# Mutating a minibinder against YedK

The starting design, an 86-residue minibinder, lays its first helix against the putative SOS response-associated peptidase YedK from Azonexus fungiphilus.

Target sequence: MCHSFELKASASLLLRHCPGLPLAAGERIRREQIVPGDQALVVAGGSGWLARWGLVGSFLERAPRQPPLCLDTEGLAERPFYGRLLRHNRCLVPASALAVGGWRLSHRRGRLLWLAGVCDRHADAGPTCALLTVATNVTVDARIPLILHDDEAAAWLAAGWAPAAGELAELCQPAARPALHAEARCNPGRLPQLAFDFA

Starting binder: SDEIFIDKDGAVTVIDKENGYIVRFNTDSTAFVLTKNGEVKREISRETQILYLEYLLDLLDEMGDTPENRRVARQIRRMLRKLYAQ

In silico complex, binder last:
Amino acid sequence: MCHSFELKASASLLLRHCPGLPLAAGERIRREQIVPGDQALVVAGGSGWLARWGLVGSFLERAPRQPPLCLDTEGLAERPFYGRLLRHNRCLVPASALAVGGWRLSHRRGRLLWLAGVCDRHADAGPTCALLTVATNVTVDARIPLILHDDEAAAWLAAGWAPAAGELAELCQPAARPALHAEARCNPGRLPQLAFDFA
Amino acid sequence: SDEIFIDKDGAVTVIDKENGYIVRFNTDSTAFVLTKNGEVKREISRETQILYLEYLLDLLDEMGDTPENRRVARQIRRMLRKLYAQ
């Protein structure tokens, strides 16, 4: 399960993918650790904003203390609240690496990881988001954020696109996901046994 | 911290002790925001009950797999089935 990620990227890299981002030329983003409750950069509609990691539905009386960070994709589209978010409030969360167990996972070719997410706005909590997560097909039952290839990321944000349950399931197949580089995190205490197929 | 439980009438109740809010989902498919004194502050529509109850299932998953949380989740699913049937 992912409880943190990082974003280290130049503004030029982010703007190449999302030209409407409000980033200054020459700016660099250096977020070493984004944890639950932190503001994360989210991208949708050709623009971006900061959304707190921990999804708070607009209908709630108050934000809970530990709002959901990650949403399992199985059956998600059939649930009324999340189905509505999947139809109307899809977003992407760029990351340079994920922390999963004792491992730092990054794109094998040093590209950004485009994490699929959903977002909402609450009157008191403001903009918030959650990440979609998928099961791995390895021997350990673990979940990681749904990472989209560039063409899938573009489709994910396209106006009028709405995933049917079958289309979401196809995106969630582990064999179709980008290959990741894994390295041990500094001083983790005890490294977990990895079941992921890292190439 | 927030508590989610079934009261003796079968209602699912969410208590925010710090801020004094009570949200109660009754077995007759009515739901209310209550003051700490138990007075009705406002009624929650069917559509909002569905959204709220679905979200509470995810909160219960985050709170851990305990017998109490499984019992509450089963009651919420029963309430959702009743709401969807209307």

The binder's L51, Y52 and Y55 meet a hydrophobic patch formed by the target's F59, L60, P80 and F81. Binder E54 and D58 form salt bridges with target R79, binder K41 and R42 with target E61, and binder E18 with target R65.

All structures and outcomes here are predictions, with no affinity measurements behind them. Each mutant is made from, and compared with, the best design so far, called the incumbent.

## T to I at position 48

Q: What does a larger hydrophobic side chain do here in the first helix?

A: It is predicted to be tolerated. Threonine only grazes the target's F59 and isoleucine packs against it, but the extra contact brings no clear gain. The incumbent stays.

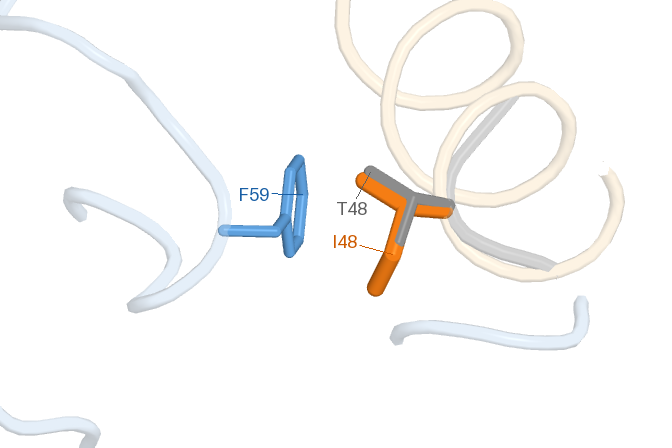
T to I at position 48 beside target F59, with the old side chain gray, the new one orange and the target blue. Dashes in these pictures mark polar contacts in a single prediction; the text goes by what most predictions agree on, which may be fewer bonds.

## E to P at position 54

Q: How does proline fare in this helix?

A: It is predicted to be severely damaging, leaving no reliable pose. E54 has a salt bridge and backbone hydrogen bond with target R79 and touches target P80. Proline lacks an amide hydrogen and probably distorts the helix.

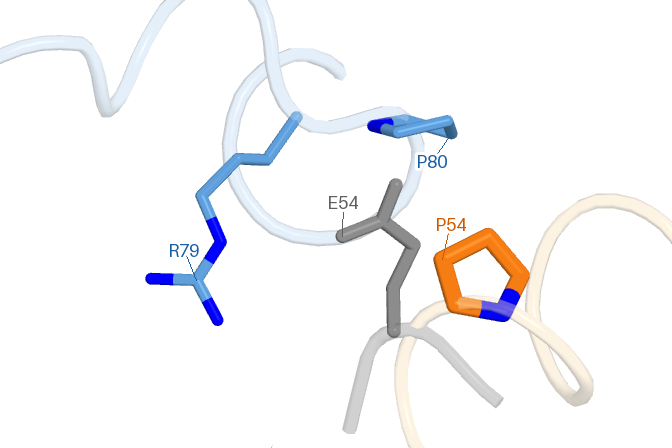
E to P at position 54, with target R79 and P80.

## L to Q at position 59

Q: What happens when this helix residue turns polar?

A: The mutation is predicted to be strongly advantageous and enters the incumbent. Glutamine rests on target P64 as leucine does, while binder E62 gains contact with target L69, and binder M63 with target Q66. The helix end may settle better against this loop.

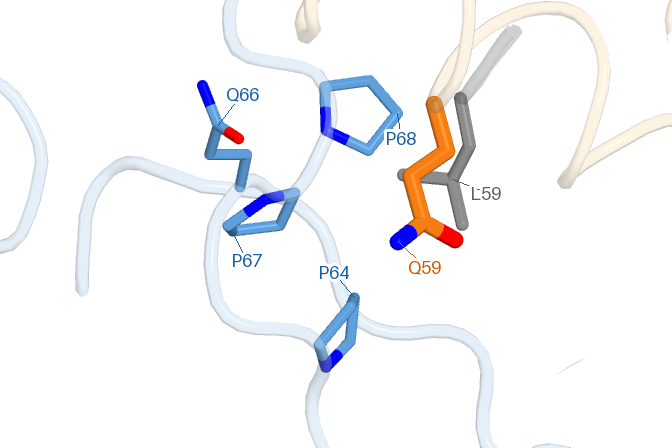
L to Q at position 59, with target P64, Q66, P67 and P68.

## M to Q at position 63

Q: And a second glutamine, one turn along?

A: This one is predicted to be damaging and is dropped. Methionine packs against target Q66, whereas glutamine hardly reaches it, so lost packing is a plausible cause.

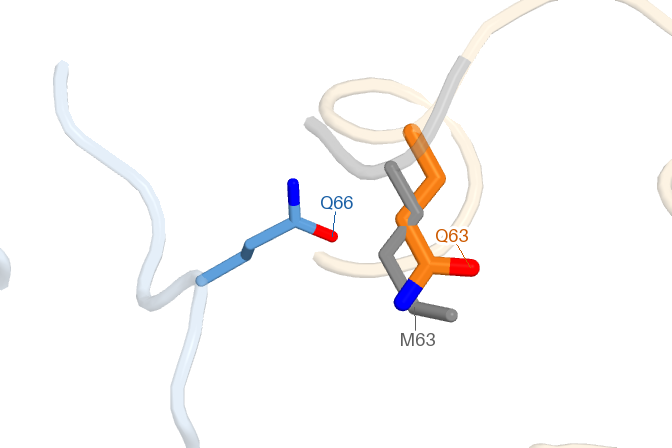
M to Q at position 63, with target Q66.

## Y to L at position 84

Q: Can leucine replace this tyrosine in the second helix?

A: The swap is predicted to be very damaging. Tyrosine lies against target P80, as aromatic rings often do with proline. The shorter leucine keeps no steady target contact, and binder M63 loses target Q66 too. Tyrosine stays.

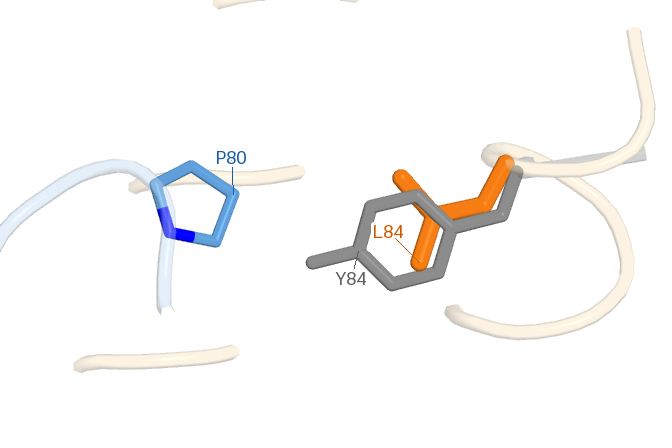
Y to L at position 84, with target P80.

## E to I at position 62

Q: How does isoleucine do near the end of the first helix?

A: It is predicted to be severely damaging, and no dependable pose emerges. E62 packs against target Q66, P68 and L69. A side chain branched close to the backbone may fit that spot poorly.

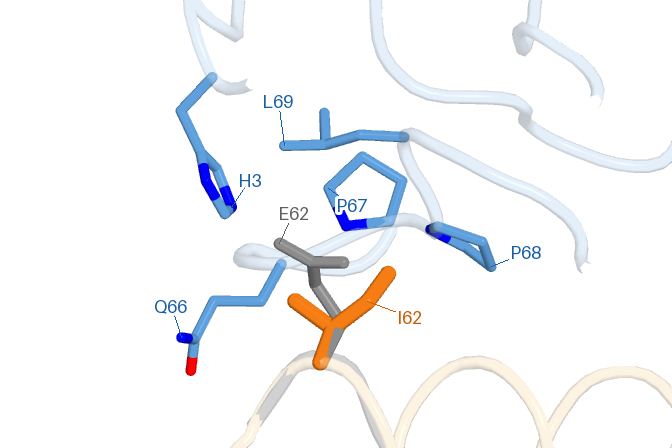
E to I at position 62, overlaid on the incumbent's pose, with target H3, Q66, P67, P68 and L69.

## L to R at position 51, D to N at position 58

Q: What follows from adding a positive charge to the helix and removing a negative one?

A: Together they are predicted to be highly damaging. Binder R51 loses leucine's contact with target P80 and sits near the like-charged target R84. Binder N58 still hydrogen-bonds to target Y82, but both it and binder E54 lose their salt bridges to target R79. Either mutation could be responsible.

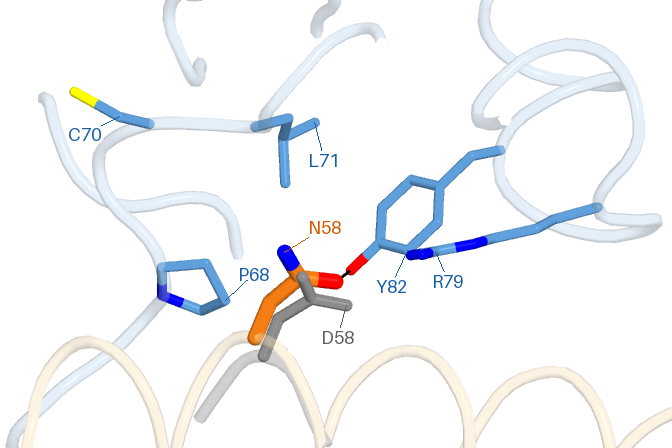
D to N at position 58, with target P68, C70, L71, R79 and Y82.

## E to Y at position 18, L to V at position 51

Q: What about an aromatic loop residue with a smaller helix residue?

A: This mutant is predicted to be very damaging. Binder Y18 packs on target R65 but forfeits the salt bridge. Binder V51 no longer reaches target P80, and neighboring E54 and Y55 lose packing on target P80 and F81, respectively. The two effects cannot be separated.

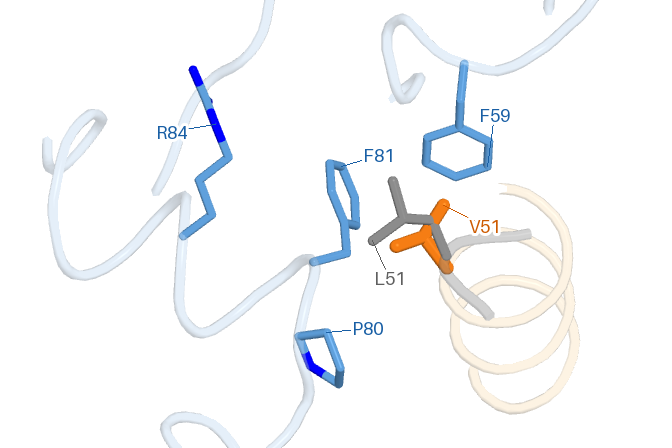
L to V at position 51, with target F59, P80, F81 and R84.

## Y to R at position 21, D to M at position 58

Q: How do these strand and helix mutations combine?

A: They are predicted to be severely damaging, with no trustworthy pose. Binder Y21 only brushes target E61 and R62, while D58 bonds to target R79 and Y82. Methionine cannot reproduce those polar bonds, although the new arginine may share the blame.

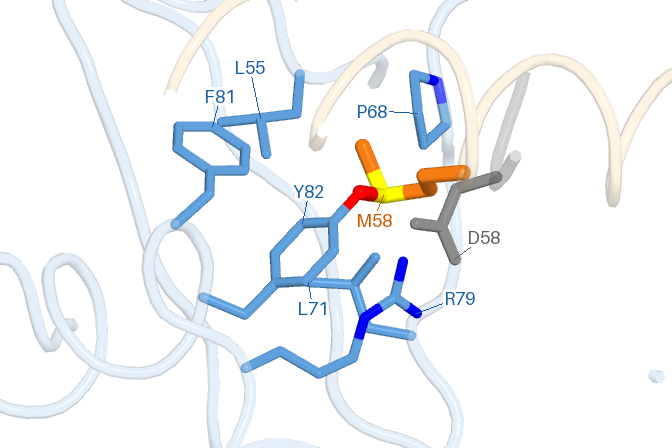
D to M at position 58, with target L55, P68, L71, R79, F81 and Y82.

## T to R at position 48

Q: What does a long, positive side chain do here?

A: Arginine is predicted to be advantageous and is carried forward. Where threonine grazes target F59, arginine packs on it, hydrogen-bonds to its backbone and forms a salt bridge with target E61. The pose also shifts: binder E54 gains target F81, while binder I50 leaves target P80. Since isoleucine's packing brought no gain, the polar bonds or the shift may be what helps.

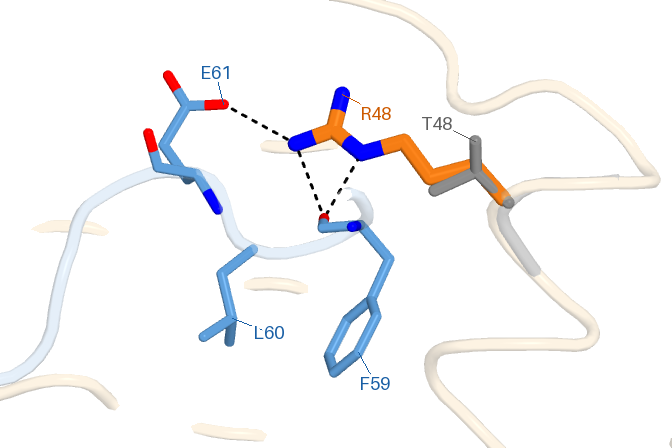
T to R at position 48, with the old binder overlaid on the new pose, beside target F59, L60 and E61.

## L to Q at position 57, D to E at position 58

Q: What if one helix residue becomes polar and its acidic neighbor lengthens?

A: The pair is predicted to be highly damaging and yields no reliable pose. Binder L57 packs on target P80, and D58 now bonds to target R79 and the backbone of F81 and Y82. Glutamate may be too long for that network, or glutamine too polar for the proline.

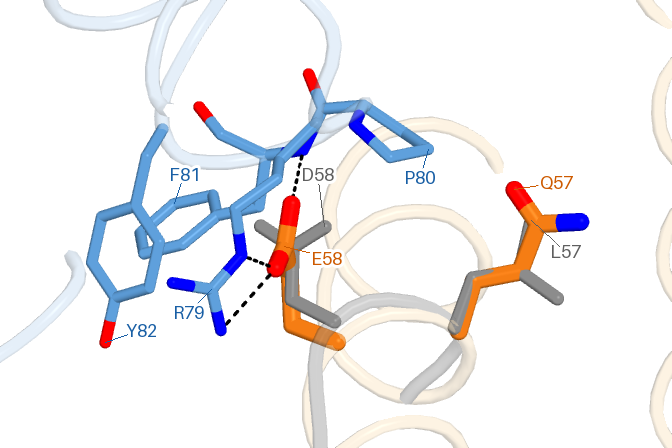
D to E at position 58 and L to Q at position 57, with target R79, P80, F81 and Y82.

## V to A at position 14, E to M at position 54

Q: What comes of trimming a strand residue and uncharging a helix residue?

A: The combination is predicted to be advantageous, and both mutations join the incumbent. Methionine gives up a salt bridge with target R84 but keeps the packing on target P80 and F81, which may suit a nonpolar side chain. Binder N19 gains a hydrogen bond to the target's A63 backbone. Position 14 has no steady target contact either way, yet could contribute indirectly.

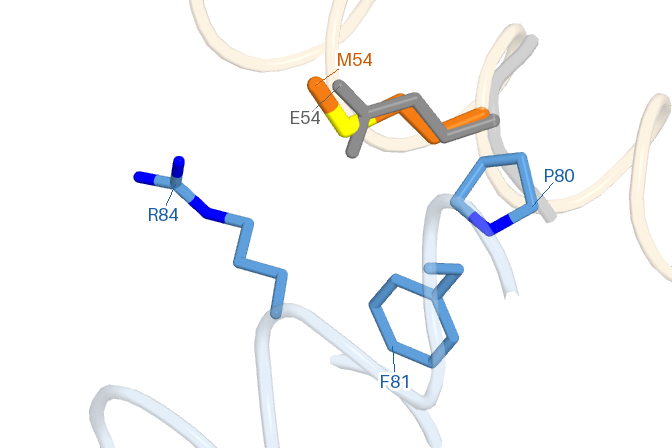
E to M at position 54, with target P80, F81 and R84.

## R to K at position 48, M to L at position 54

Q: How do two conservative swaps in the helix fare?

A: They are predicted to be tolerated, and the incumbent stands. Leucine covers target P80 and F81 like methionine. Lysine keeps the packing on target F59 but loses arginine's hydrogen bond and salt bridge, so those bonds appear dispensable in this pairing.

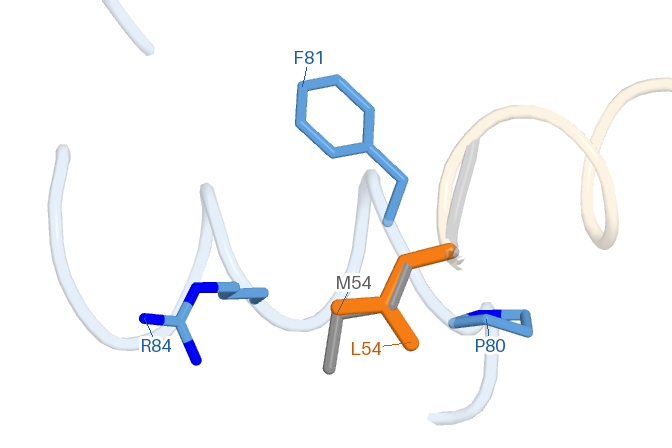
M to L at position 54, with target P80, F81 and R84.

## M to V at position 54, Y to L at position 55

Q: What happens when two adjacent helix residues shrink?

A: The result is predicted to be severely damaging, without a dependable pose. Binder M54 and Y55 together cover target F59, L60, P80 and F81. Smaller side chains probably underfill this patch, though neither is tested alone.

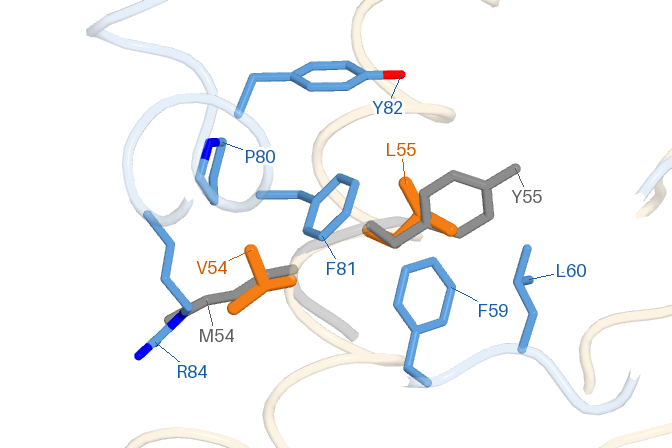
Y to L at position 55 and M to V at position 54, with target F59, L60, P80, F81, Y82 and R84.

## N to Q at position 19

Q: Does a longer amide matter in this loop?

A: It is predicted to be tolerated, and is not adopted. Both residues pack on target R62. A backbone hydrogen bond with R62 replaces the bond to target A63, while binder E18 loses its bond to the target's R65 backbone.

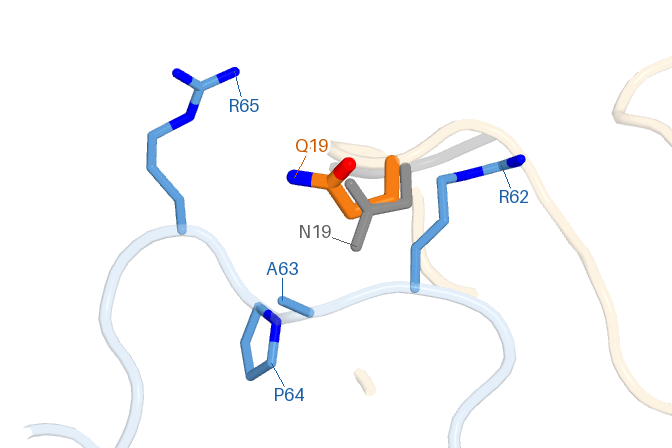
N to Q at position 19, with target R62, A63, P64 and R65.

## E to L at position 62

Q: How does leucine behave at this helix position?

A: The mutation is predicted to be tolerated, leaving the incumbent in place. Binder E62 now pairs with target R79, which leucine scarcely touches. Binder D58 also loses its bridge to R79, but binder D61 forms one, perhaps compensating. The earlier isoleucine was tried in another pose, so shape alone may not explain the difference.

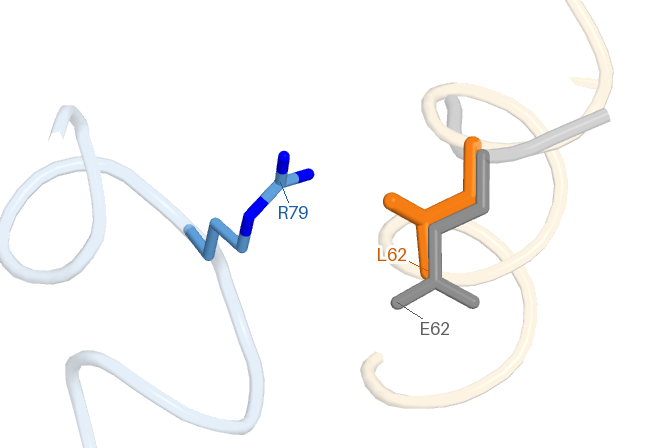
E to L at position 62, with target R79.

## What the target wants

The best design carries V to A at position 14, T to R at 48, E to M at 54 and L to Q at 59. It is predicted to be strongly advantageous over the start, with a confidently modelled interface.

Final binder: SDEIFIDKDGAVTAIDKENGYIVRFNTDSTAFVLTKNGEVKREISRERQILYLMYLLDQLDEMGDTPENRRVARQIRRMLRKLYAQ

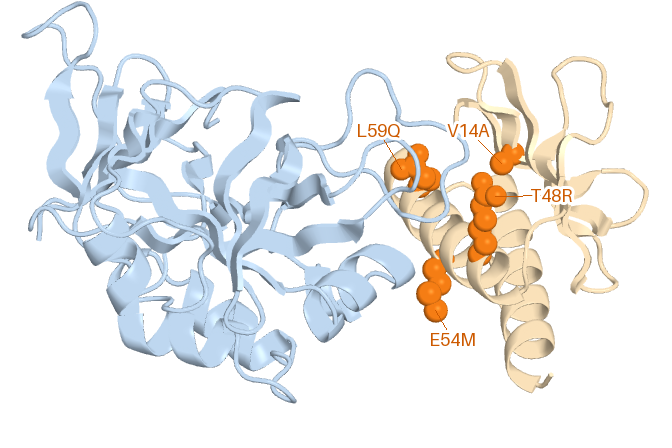
The final complex, with the target pale blue, the binder pale orange and side chains that differ from the start as orange spheres.

The predictions favor a helix that covers the target's F59, L60, P80 and F81 with sizeable hydrophobic side chains: L51, Y52, methionine or leucine at 54, Y55 and L57. They also favor binder Q59, M63 and Y84, although these make no steady target contact in the final pose.

Around that patch, they favor complementary charges: binder K41, R42 and R48 near target E61, binder E18 at target R65, and acidic residues near target R79. Binder D58 looks especially worth keeping, though it was only ever replaced alongside another mutation. Positions 19 and 48 allow some variation, as does 62 in the final pose.

The predictions argue against proline at binder position 54 and isoleucine at 62 and, on the weaker evidence of double mutants, against shrinking 51 or 55 or placing a positive charge beside the target's R84.